# Side-chain chemistry of a minibinder against a bacterial nucleotidyltransferase

A surface that mixes small and aliphatic side chains with charged ones poses an awkward problem: a binder must cover the nonpolar atoms without stripping water from charges it cannot pair. Here that surface belongs to a nucleotidyltransferase family protein from Pseudomonadota, and the binder is a 63-residue helical miniprotein.

Target sequence: MSSLPMLLILAAGSGSRFLASGGASHKLAARIGDASVLEHAIRNAEESGLQWHVVNTGEGGPGMGDSIAAGVRATASGNGWLVIPGDLPLVRPRSLVRVASALALATDHDVVVPRFHGMQGHPVGFVQGLREQLLALSGDKGASSVVRAARERHRVLDLELDDEGIVTDVDTVDDLRHAEALWRSRTGASSG

Starting binder: NSNSEGRFNLSGMSEERKRKLFRDLWLHLKSKSKEEMRRYGSWLFSAEHLEEFMKAAEEFEAE

The predicted pose of the binder on its target:
């Protein structure tokens, strides 16, 4: 059994903002290079070596909180969870591992919130001890109540990472163009 | 800050505390191959500290 946190990849939802902005398909199916947004996210999870689980549209409520609760319910993790929306195609494997390691070695925090230039990003990490609080989530606010409660108890680690990918989500066609530009800049041999 | 790659900051850490961190991390990674452990370590530590971690991990495995 892995002693690192389980990575939950949230792939539920319609992607309606992407379609309204002129996208031709669901945002997770939109392509960056030779792979879809979701395929990139899963590839990054695979490259990290963490155990991961995709939460698809399915039974339960329709919100982000419902998806997190479903993912926690579906997984037997004794080491907590990292939670990331499936619309972040550029989160580096090293960023996933750094959050996972900070959570696994936690002695004075229950939640890890990664940041890029001060902006809150993903994945957000939750220790095993928050299982019941995560199972109780519903609605559209994700895990924000759990993070807020932990912050009020001074049990949140804010972790600055040099990875723009942790804040680069794809919700519109313009977001996709931005994500593609970032992806190209990272894969070019001459970018350095 | 110029060391913004997200690595563990081992500066100022006693040898005892550093070895405890290495052992705790190794316990989470010990089911992985040595190659995968080095890859993880390369994302978490400077090159110097990576070699210290890998050496400590070999010692822990032999215990």
């Amino acid at each position: 059994m892995s002693s690192l946190p389980m990575l939950l990849i949230l792939a539920a939802g319609s992607g309606s903002r992407f379609l309204a902005s002129g996208g031709a398909s669901h945002k997770l199916a939109a392509r960056i290079g030779d792979a879809s947004v979701l395929e990139h996210a899963i590839r990054n999870a695979e490259e990290s070596g963490l155990q991961w689980h995709v939460v698809n549209t399915g039974e339960g409520g329709p919100g982000m909180g419902d998806s997190i609760a479903a993912g926690v319910r579906a997984t037997a993790s004794g080491n907590g969870w990292l939670v990331i929306p499936g619309d972040l195609p550029l989160v580096r494997p090293r960023s996933l591992v750094r959050v996972a390691s900070a959570l696994a070695l936690a002695t004075d925090h229950d939640v890890v919130v990664p940041r890029f230039h001060g902006m809150q990003g993903h994945p957000v990490g939750f220790v095993q001890g928050l299982r019941e609080q995560l199972l109780a989530l519903s609605g559209d606010k994700g895990a924000s109540s759990v993070v807020r409660a932990a912050r009020e108890r001074h049990r949140v680690l804010d972790l600055e990472l040099d990875d723009e990918g942790i804040v680069t989500d794809v919700d519109t066609v313009d977001d996709l163009r931005h994500a593609e530009a970032l992806w190209r800049s990272r894969t070019g041999a001459s970018s350095g | 800050n110029s060391n913004s790659e997200g690595r563990f900051n081992l500066s100022g850490m006693s040898e005892e505390r550093k070895r405890k961190l290495f052992r705790d991390l190794w316990l989470h990674l010990k089911s992985k191959s040595k190659e995968e452990m080095r890859r993880y370590g390369s994302w978490l530590f400077s090159a110097e500290h990576l070699e210290e971690f890998m050496k400590a991990a070999e010692e822990f495995e032999a215990e």

All structures and binding effects here are computed, not measured. Each variant is compared with its parent, the best design up to that point. The first parent is the starting binder, which has no reliable placement on the target.

## F8Y/Y40L/L44E

The F8Y/Y40L/L44E variant is predicted to bind the target worse than the parent. It adds a hydroxyl to Phe8 in the binder's N-terminal loop, while helix 2 loses an aromatic ring and gains a carboxylate. Neither design docks convincingly, so no particular contact explains the decline.

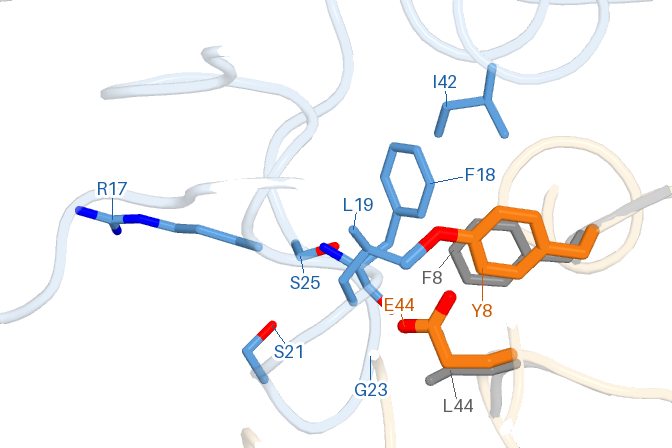
F8Y and L44E with the parent laid onto the variant's pose, showing old side chains in gray, new ones in orange and target residues, including Arg17, Phe18 and Leu19, in blue. The close-ups each come from a single predicted structure, whose polar contacts are dashed; the text follows the consensus of the predictions, so the two can differ.

## S4E/K32L

Let's talk about S4E/K32L, which leaves predicted binding about where it was. Both substitutions lie in binder loops and make the net charge more negative. Neither Glu4 nor Leu32 settles against the target, which may be why they matter so little. The parent is kept.

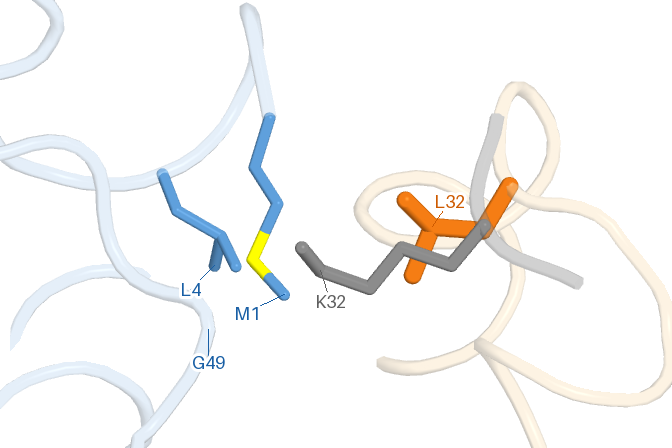
K32L, shown with target Met1, Leu4 and Gly49.

## E5S/K32R

The E5S/K32R substitutions compromise predicted affinity. One binder loop loses an acid, and another keeps its positive charge as a guanidinium. With both poses uncertain, the cause stays open.

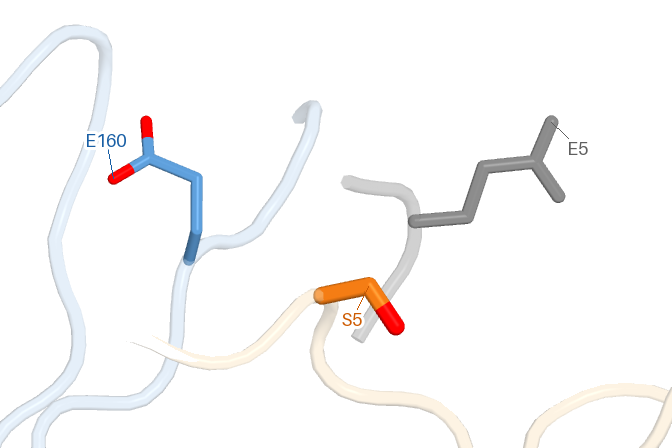
E5S and target Glu160, with the parent laid onto the variant's pose.

## F8Y/D24Y/L25S

The target is predicted to associate less readily with F8Y/D24Y/L25S than with the parent. Serine favors a helix less than leucine does and could loosen the binder's helix 1, but there is no dependable pose to consult. Tyr8 has now appeared in two poorer binders, both times with other changes.

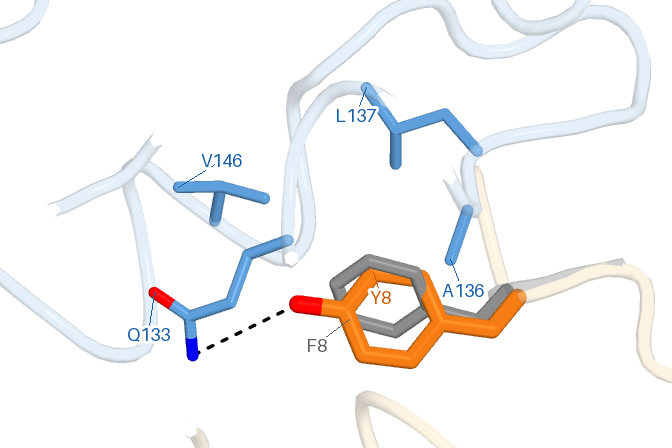
F8Y with target Gln133, Ala136, Leu137 and Val146, the parent superimposed on the variant's pose.

## S4D/L27M/L44A

The S4D/L27M/L44A variant's computed affinity sinks below the parent's. The binder gains a loop acid and a more flexible side chain in helix 1, and loses most of Leu44 in helix 2. Lost nonpolar surface is a plausible cost, though the placement remains too uncertain to tell.

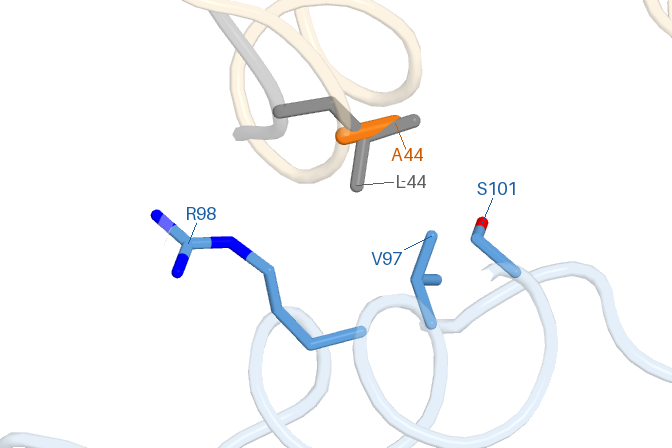
L44A, shown with target Val97, Arg98 and Ser101.

## Y40E/W43K/A62K

The Y40E/W43K/A62K variant is expected to bind worse than the parent. Two aromatics on the binder's helix 2 become charged, and helix 3 gains a lysine. Charges are harder to bury than rings, but neither design offers trustworthy contacts to support that reading.

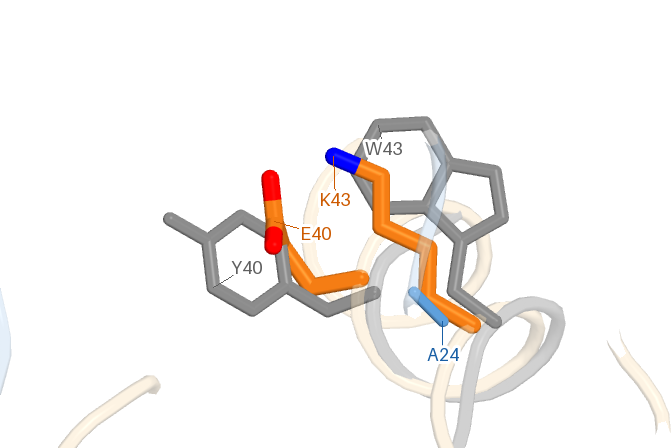
W43K and Y40E with target Ala24, the parent laid onto the variant's pose.

## G6Q/H28N

Consider G6Q/H28N, which hurts predicted binding. Losing Gly6 restricts the binder's loop backbone, and Asn28 puts a short amide in helix 1. Again no pose is firm enough to explain the result, and the starting binder remains the parent.

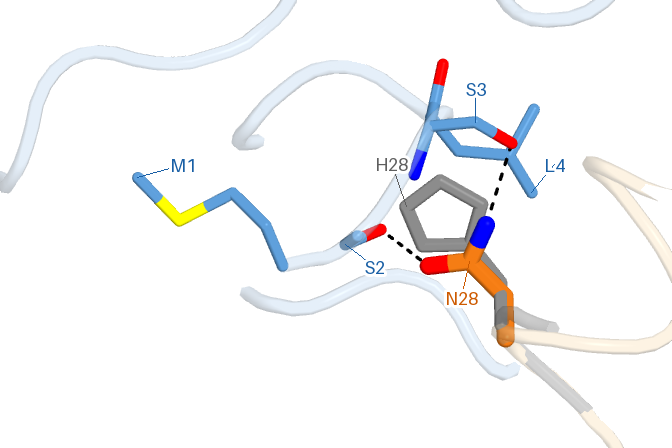
H28N with target Met1, Ser2, Ser3 and Leu4, the parent overlaid on the variant's pose.

## H28K/E36L

The H28K/E36L substitutions boost predicted affinity, and the binder now takes up a defined position. Its Lys28, in helix 1, lies against target Ser3, Leu4 and Ala104, while its Leu36, in helix 2, only grazes target Ser48.

Lysine's methylene chain can rest on nonpolar surface and still leave the amine in water, which may suit this spot. Removing the binder's Glu36 could also ease repulsion from target Glu47. The two effects cannot be separated, and both substitutions go forward in the new parent.

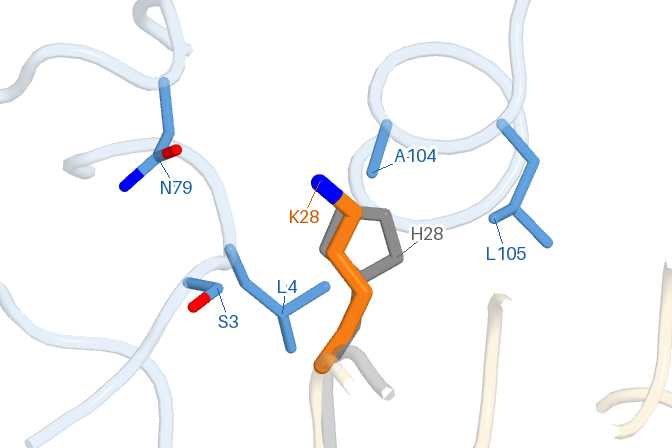
H28K, shown with target Ser3, Leu4, Asn79, Ala104 and Leu105.

## D24S/K28E/W43K

The target is predicted to associate far less readily with D24S/K28E/W43K than with the parent. In the parent, Trp43 of helix 2 rests on target Pro93, Arg94 and Val97, and its backbone hydrogen-bonds to target Arg98. A lysine there would give up the broad indole and bring positive charge toward those arginines.

The binder also reverses its charge at position 28 and loses Asp24, which only brushes target Leu105. The defined pose disappears, more likely because of position 43 or 28.

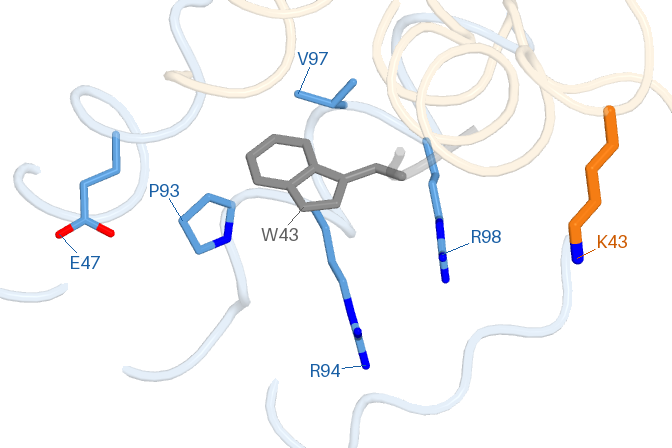
W43K with target Glu47, Pro93, Arg94, Val97 and Arg98, the variant laid onto the parent's pose.

## F8A/L29V/L36R

The F8A/L29V/L36R variant's modelled affinity falls far below the parent's, and its placement becomes unreliable. The parent's Phe8 covers target Ser101 and Leu105, a reach that alanine lacks. Its Leu29 and Leu36 make only glancing contact with target Leu4 and Ser48, respectively. The missing ring is the obvious suspect, but a β-branched valine in helix 1 and a new charge in helix 2 may contribute.

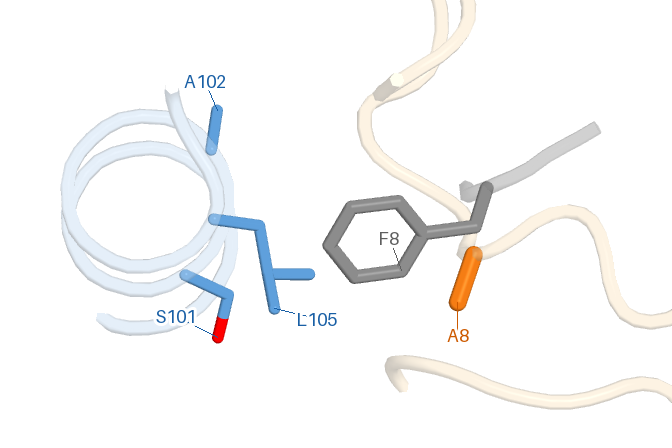
F8A, shown with target Ser101, Ala102 and Leu105.

## S2Y/S31G/Y40Q

The S2Y/S31G/Y40Q variant is predicted to bind far better than the parent. Where the binder's Ser2 has no lasting contact, Tyr2 reaches target Ala102, Leu157 and Leu159. This nonpolar patch suits an aromatic ring and may anchor the N-terminal loop.

The other substitutions give up contacts. Gly31, in the loop after helix 1, loses the serine's hydrogen bond to the backbone of target Met1. In helix 2, Gln40 sheds the tyrosine's packing against target Leu4 and Ser48, yet still meets target Val97 and hydrogen-bonds to the Ser48 backbone.

The rest of the interface adjusts. Binder Glu5 and Leu36 come to rest on target Asp162 and Gly49, respectively, while binder Phe8 leaves target Ser101 and binder Leu25 leaves target Leu105. Tyr2 is the most appealing explanation for the gain, though it is not tested alone. All three substitutions pass into the new parent.

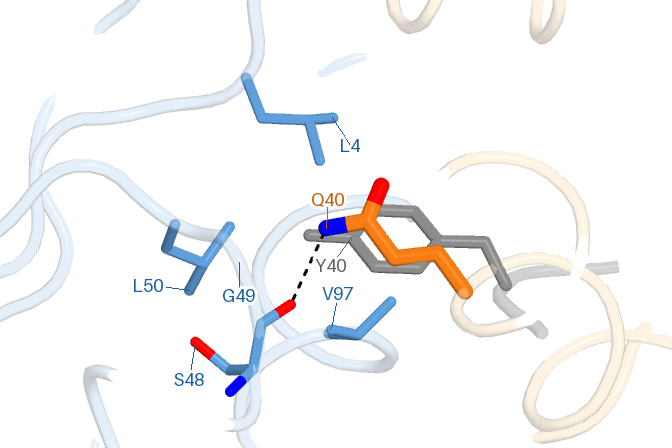
Y40Q, shown with target Leu4, Ser48, Gly49, Leu50 and Val97.

## N3Q/K28N

Now take N3Q/K28N, which badly hurts predicted binding. The parent's loop residue Asn3 hardly reaches target Glu160, whereas its Lys28 sits against target Ala104. The variant has no settled pose. Asparagine is shorter than lysine and a poorer helix former, so position 28 is the likelier cause, in keeping with the earlier H28N variant.

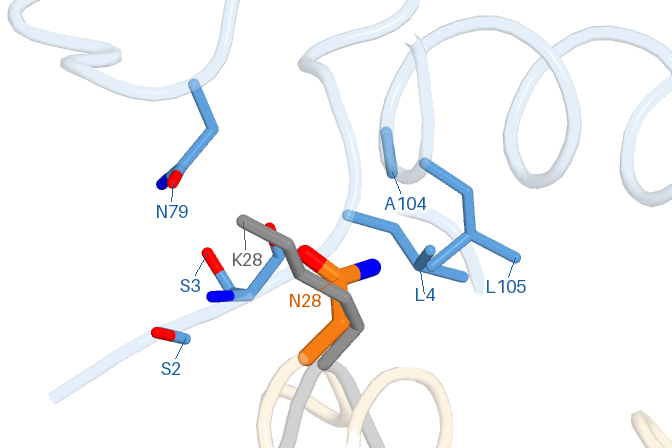
K28N with target Ser3, Leu4, Ala104 and Leu105, the variant laid onto the parent's pose.

## Y2L/K28F/R39K

The Y2L/K28F/R39K substitutions severely compromise computed affinity, and docking becomes uncertain. Leucine keeps binder position 2 nonpolar but may not span target Ala102, Leu157 and Leu159 as tyrosine does. Phe28 replaces the flexible, charged chain beside target Ala104 with a rigid ring. R39K in helix 2 looks milder, since it conserves a charge that only skims target Glu47.

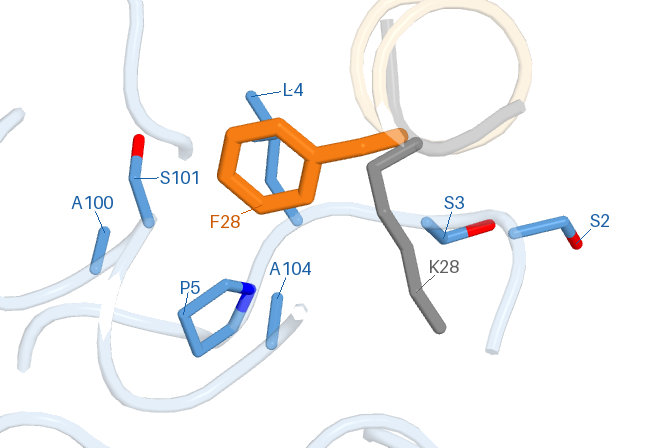
K28F, shown with target residues including Ser3, Leu4, Ser101 and Ala104.

## Y2I/F8Q

The target is expected to associate far less readily with Y2I/F8Q than with the parent. The binder's N-terminal loop loses both Tyr2, from the patch around target Leu157, and Phe8, from target Leu105. No reliable pose survives. This suggests that at least one of the rings helps hold the loop down, in a way that its aliphatic or polar replacement cannot.

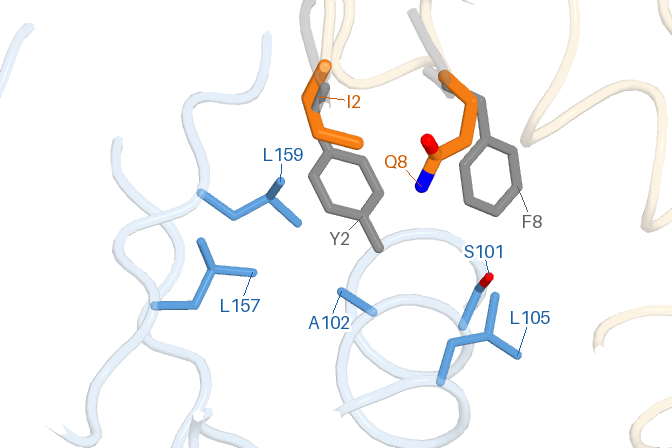
Y2I and F8Q with target Ala102, Leu105, Leu157 and Leu159, the variant superimposed on the parent's pose.

## L36Q/W43E

The L36Q/W43E variant's predicted affinity drops far below the parent's. In the parent's helix 2, Leu36 lies on target Gly49, and Trp43 spreads over target Ser48, Pro93, Arg94 and Val97. With both made polar, the pose is lost. Glutamate might seem a good partner for the nearby target arginines, but variants with either charge at position 43 fare poorly, which suggests that the indole's packing matters more.

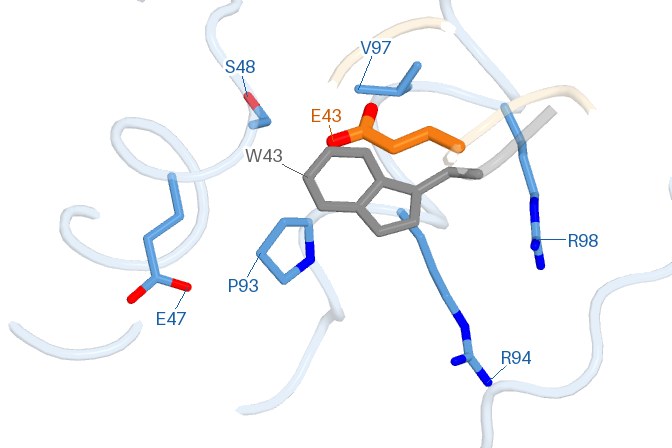
W43E with target Ser48, Pro93, Arg94, Val97 and Arg98, the variant laid onto the parent's pose.

## R7W/D24V

The R7W/D24V variant is predicted to bind far worse than the parent, and it cannot be placed with confidence. The binder's loop residue Arg7 lies close to target Arg98, so removing its charge looks attractive, as does a valine near target Leu105, which binder Asp24 scarcely reaches. The contacts do not explain this loss.

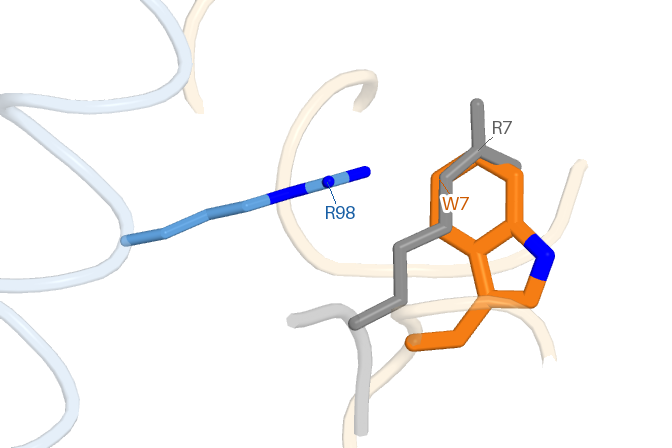
R7W, shown with target Arg98.

## E5D/K30Y/L44T

Let's turn to E5D/K30Y/L44T, which greatly weakens modelled binding and leaves no firm pose. The parent's Leu44 nestles against Val97, Arg98 and Ser101 on a target helix, and the smaller, more polar threonine probably fills that space poorly. Aspartate also shortens binder Glu5, which touches target Asp162 despite their like charges and hydrogen-bonds through its backbone to target Arg98. The binder's loop residue Lys30 has only marginal contact with target Ser2, though its replacement cannot be ruled out as a cause.

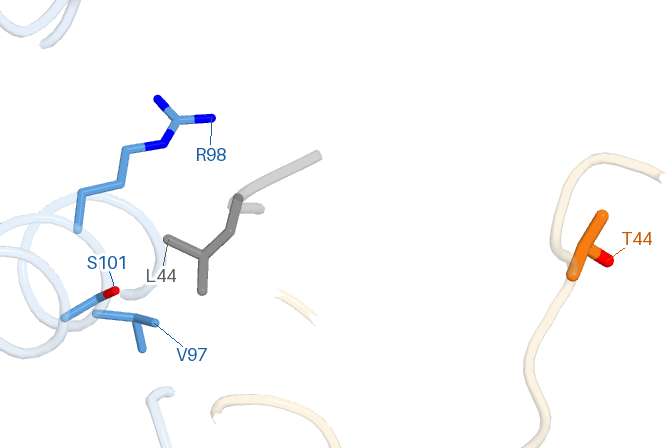
L44T with target Val97, Arg98 and Ser101, the variant overlaid on the parent's pose.

## Y2F/D24K/K28F

The Y2F/D24K/K28F substitutions sharply reduce predicted affinity, even though helix 1 gains contacts. Binder Lys24 now lies on target Leu105, and binder Phe28 extends beyond target Ala104 to Ser2, Ser3, Leu4 and Leu105.

The losses are in the N-terminal loop. Binder Phe2 keeps target Ala102 but lets go of Leu157 and Leu159, binder Glu5 moves off target Asp162, and the backbone hydrogen bond between binder Gly6 and target Glu160 disappears. The missing hydroxyl may matter, or the bulkier helix 1 may shift the binder. Either way, the added packing apparently cannot make up for a loosened loop.

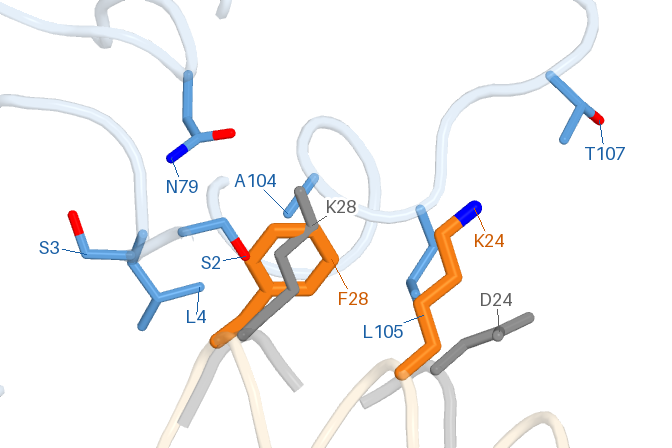
K28F and D24K, shown with target residues including Ser2, Ser3, Leu4, Ala104 and Leu105.

## What this target wants from a binder

The best design carries S2Y/H28K/S31G/E36L/Y40Q. It has a confidently modelled interface and is predicted to bind far better than the starting binder.

Final binder: NYNSEGRFNLSGMSEERKRKLFRDLWLKLKGKSKELMRRQGSWLFSAEHLEEFMKAAEEFEAE

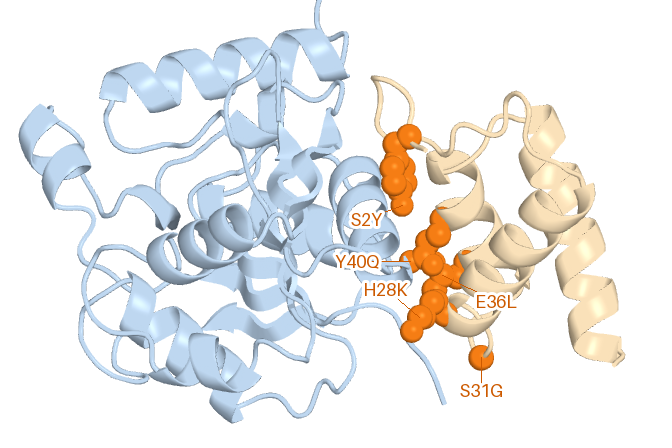
The whole final complex, with the target in pale blue, the binder in pale orange and the side chains that differ from the start as orange spheres.

Because the substitutions come in groups, each positional preference is an inference. On the binder's helix 2, the predictions favor large nonpolar side chains: Trp43 over target Pro93, Arg94 and Val97, Leu44 against target Val97, Arg98 and Ser101, and Leu36 on target Gly49. Binder position 40 appears to suit a side chain that can hydrogen-bond to the backbone of target Ser48, and glutamine does so without a ring.

In the N-terminal loop, they favor Tyr2 on target Ala102, Leu157 and Leu159, Phe8 on target Leu105, and a backbone placed to hydrogen-bond with target Arg98 and Glu160. In helix 1, they favor a long, flexible Lys28 on target Ala104, with Leu29 on target Leu4.

The predictions argue against a charge at binder position 43, small or polar residues at 8 and 44, and replacing Tyr2 or Lys28 with purely hydrophobic side chains. They also caution against assuming that removing a like charge will help, or adding contacts on helix 1 at the expense of the loop's hold on the target.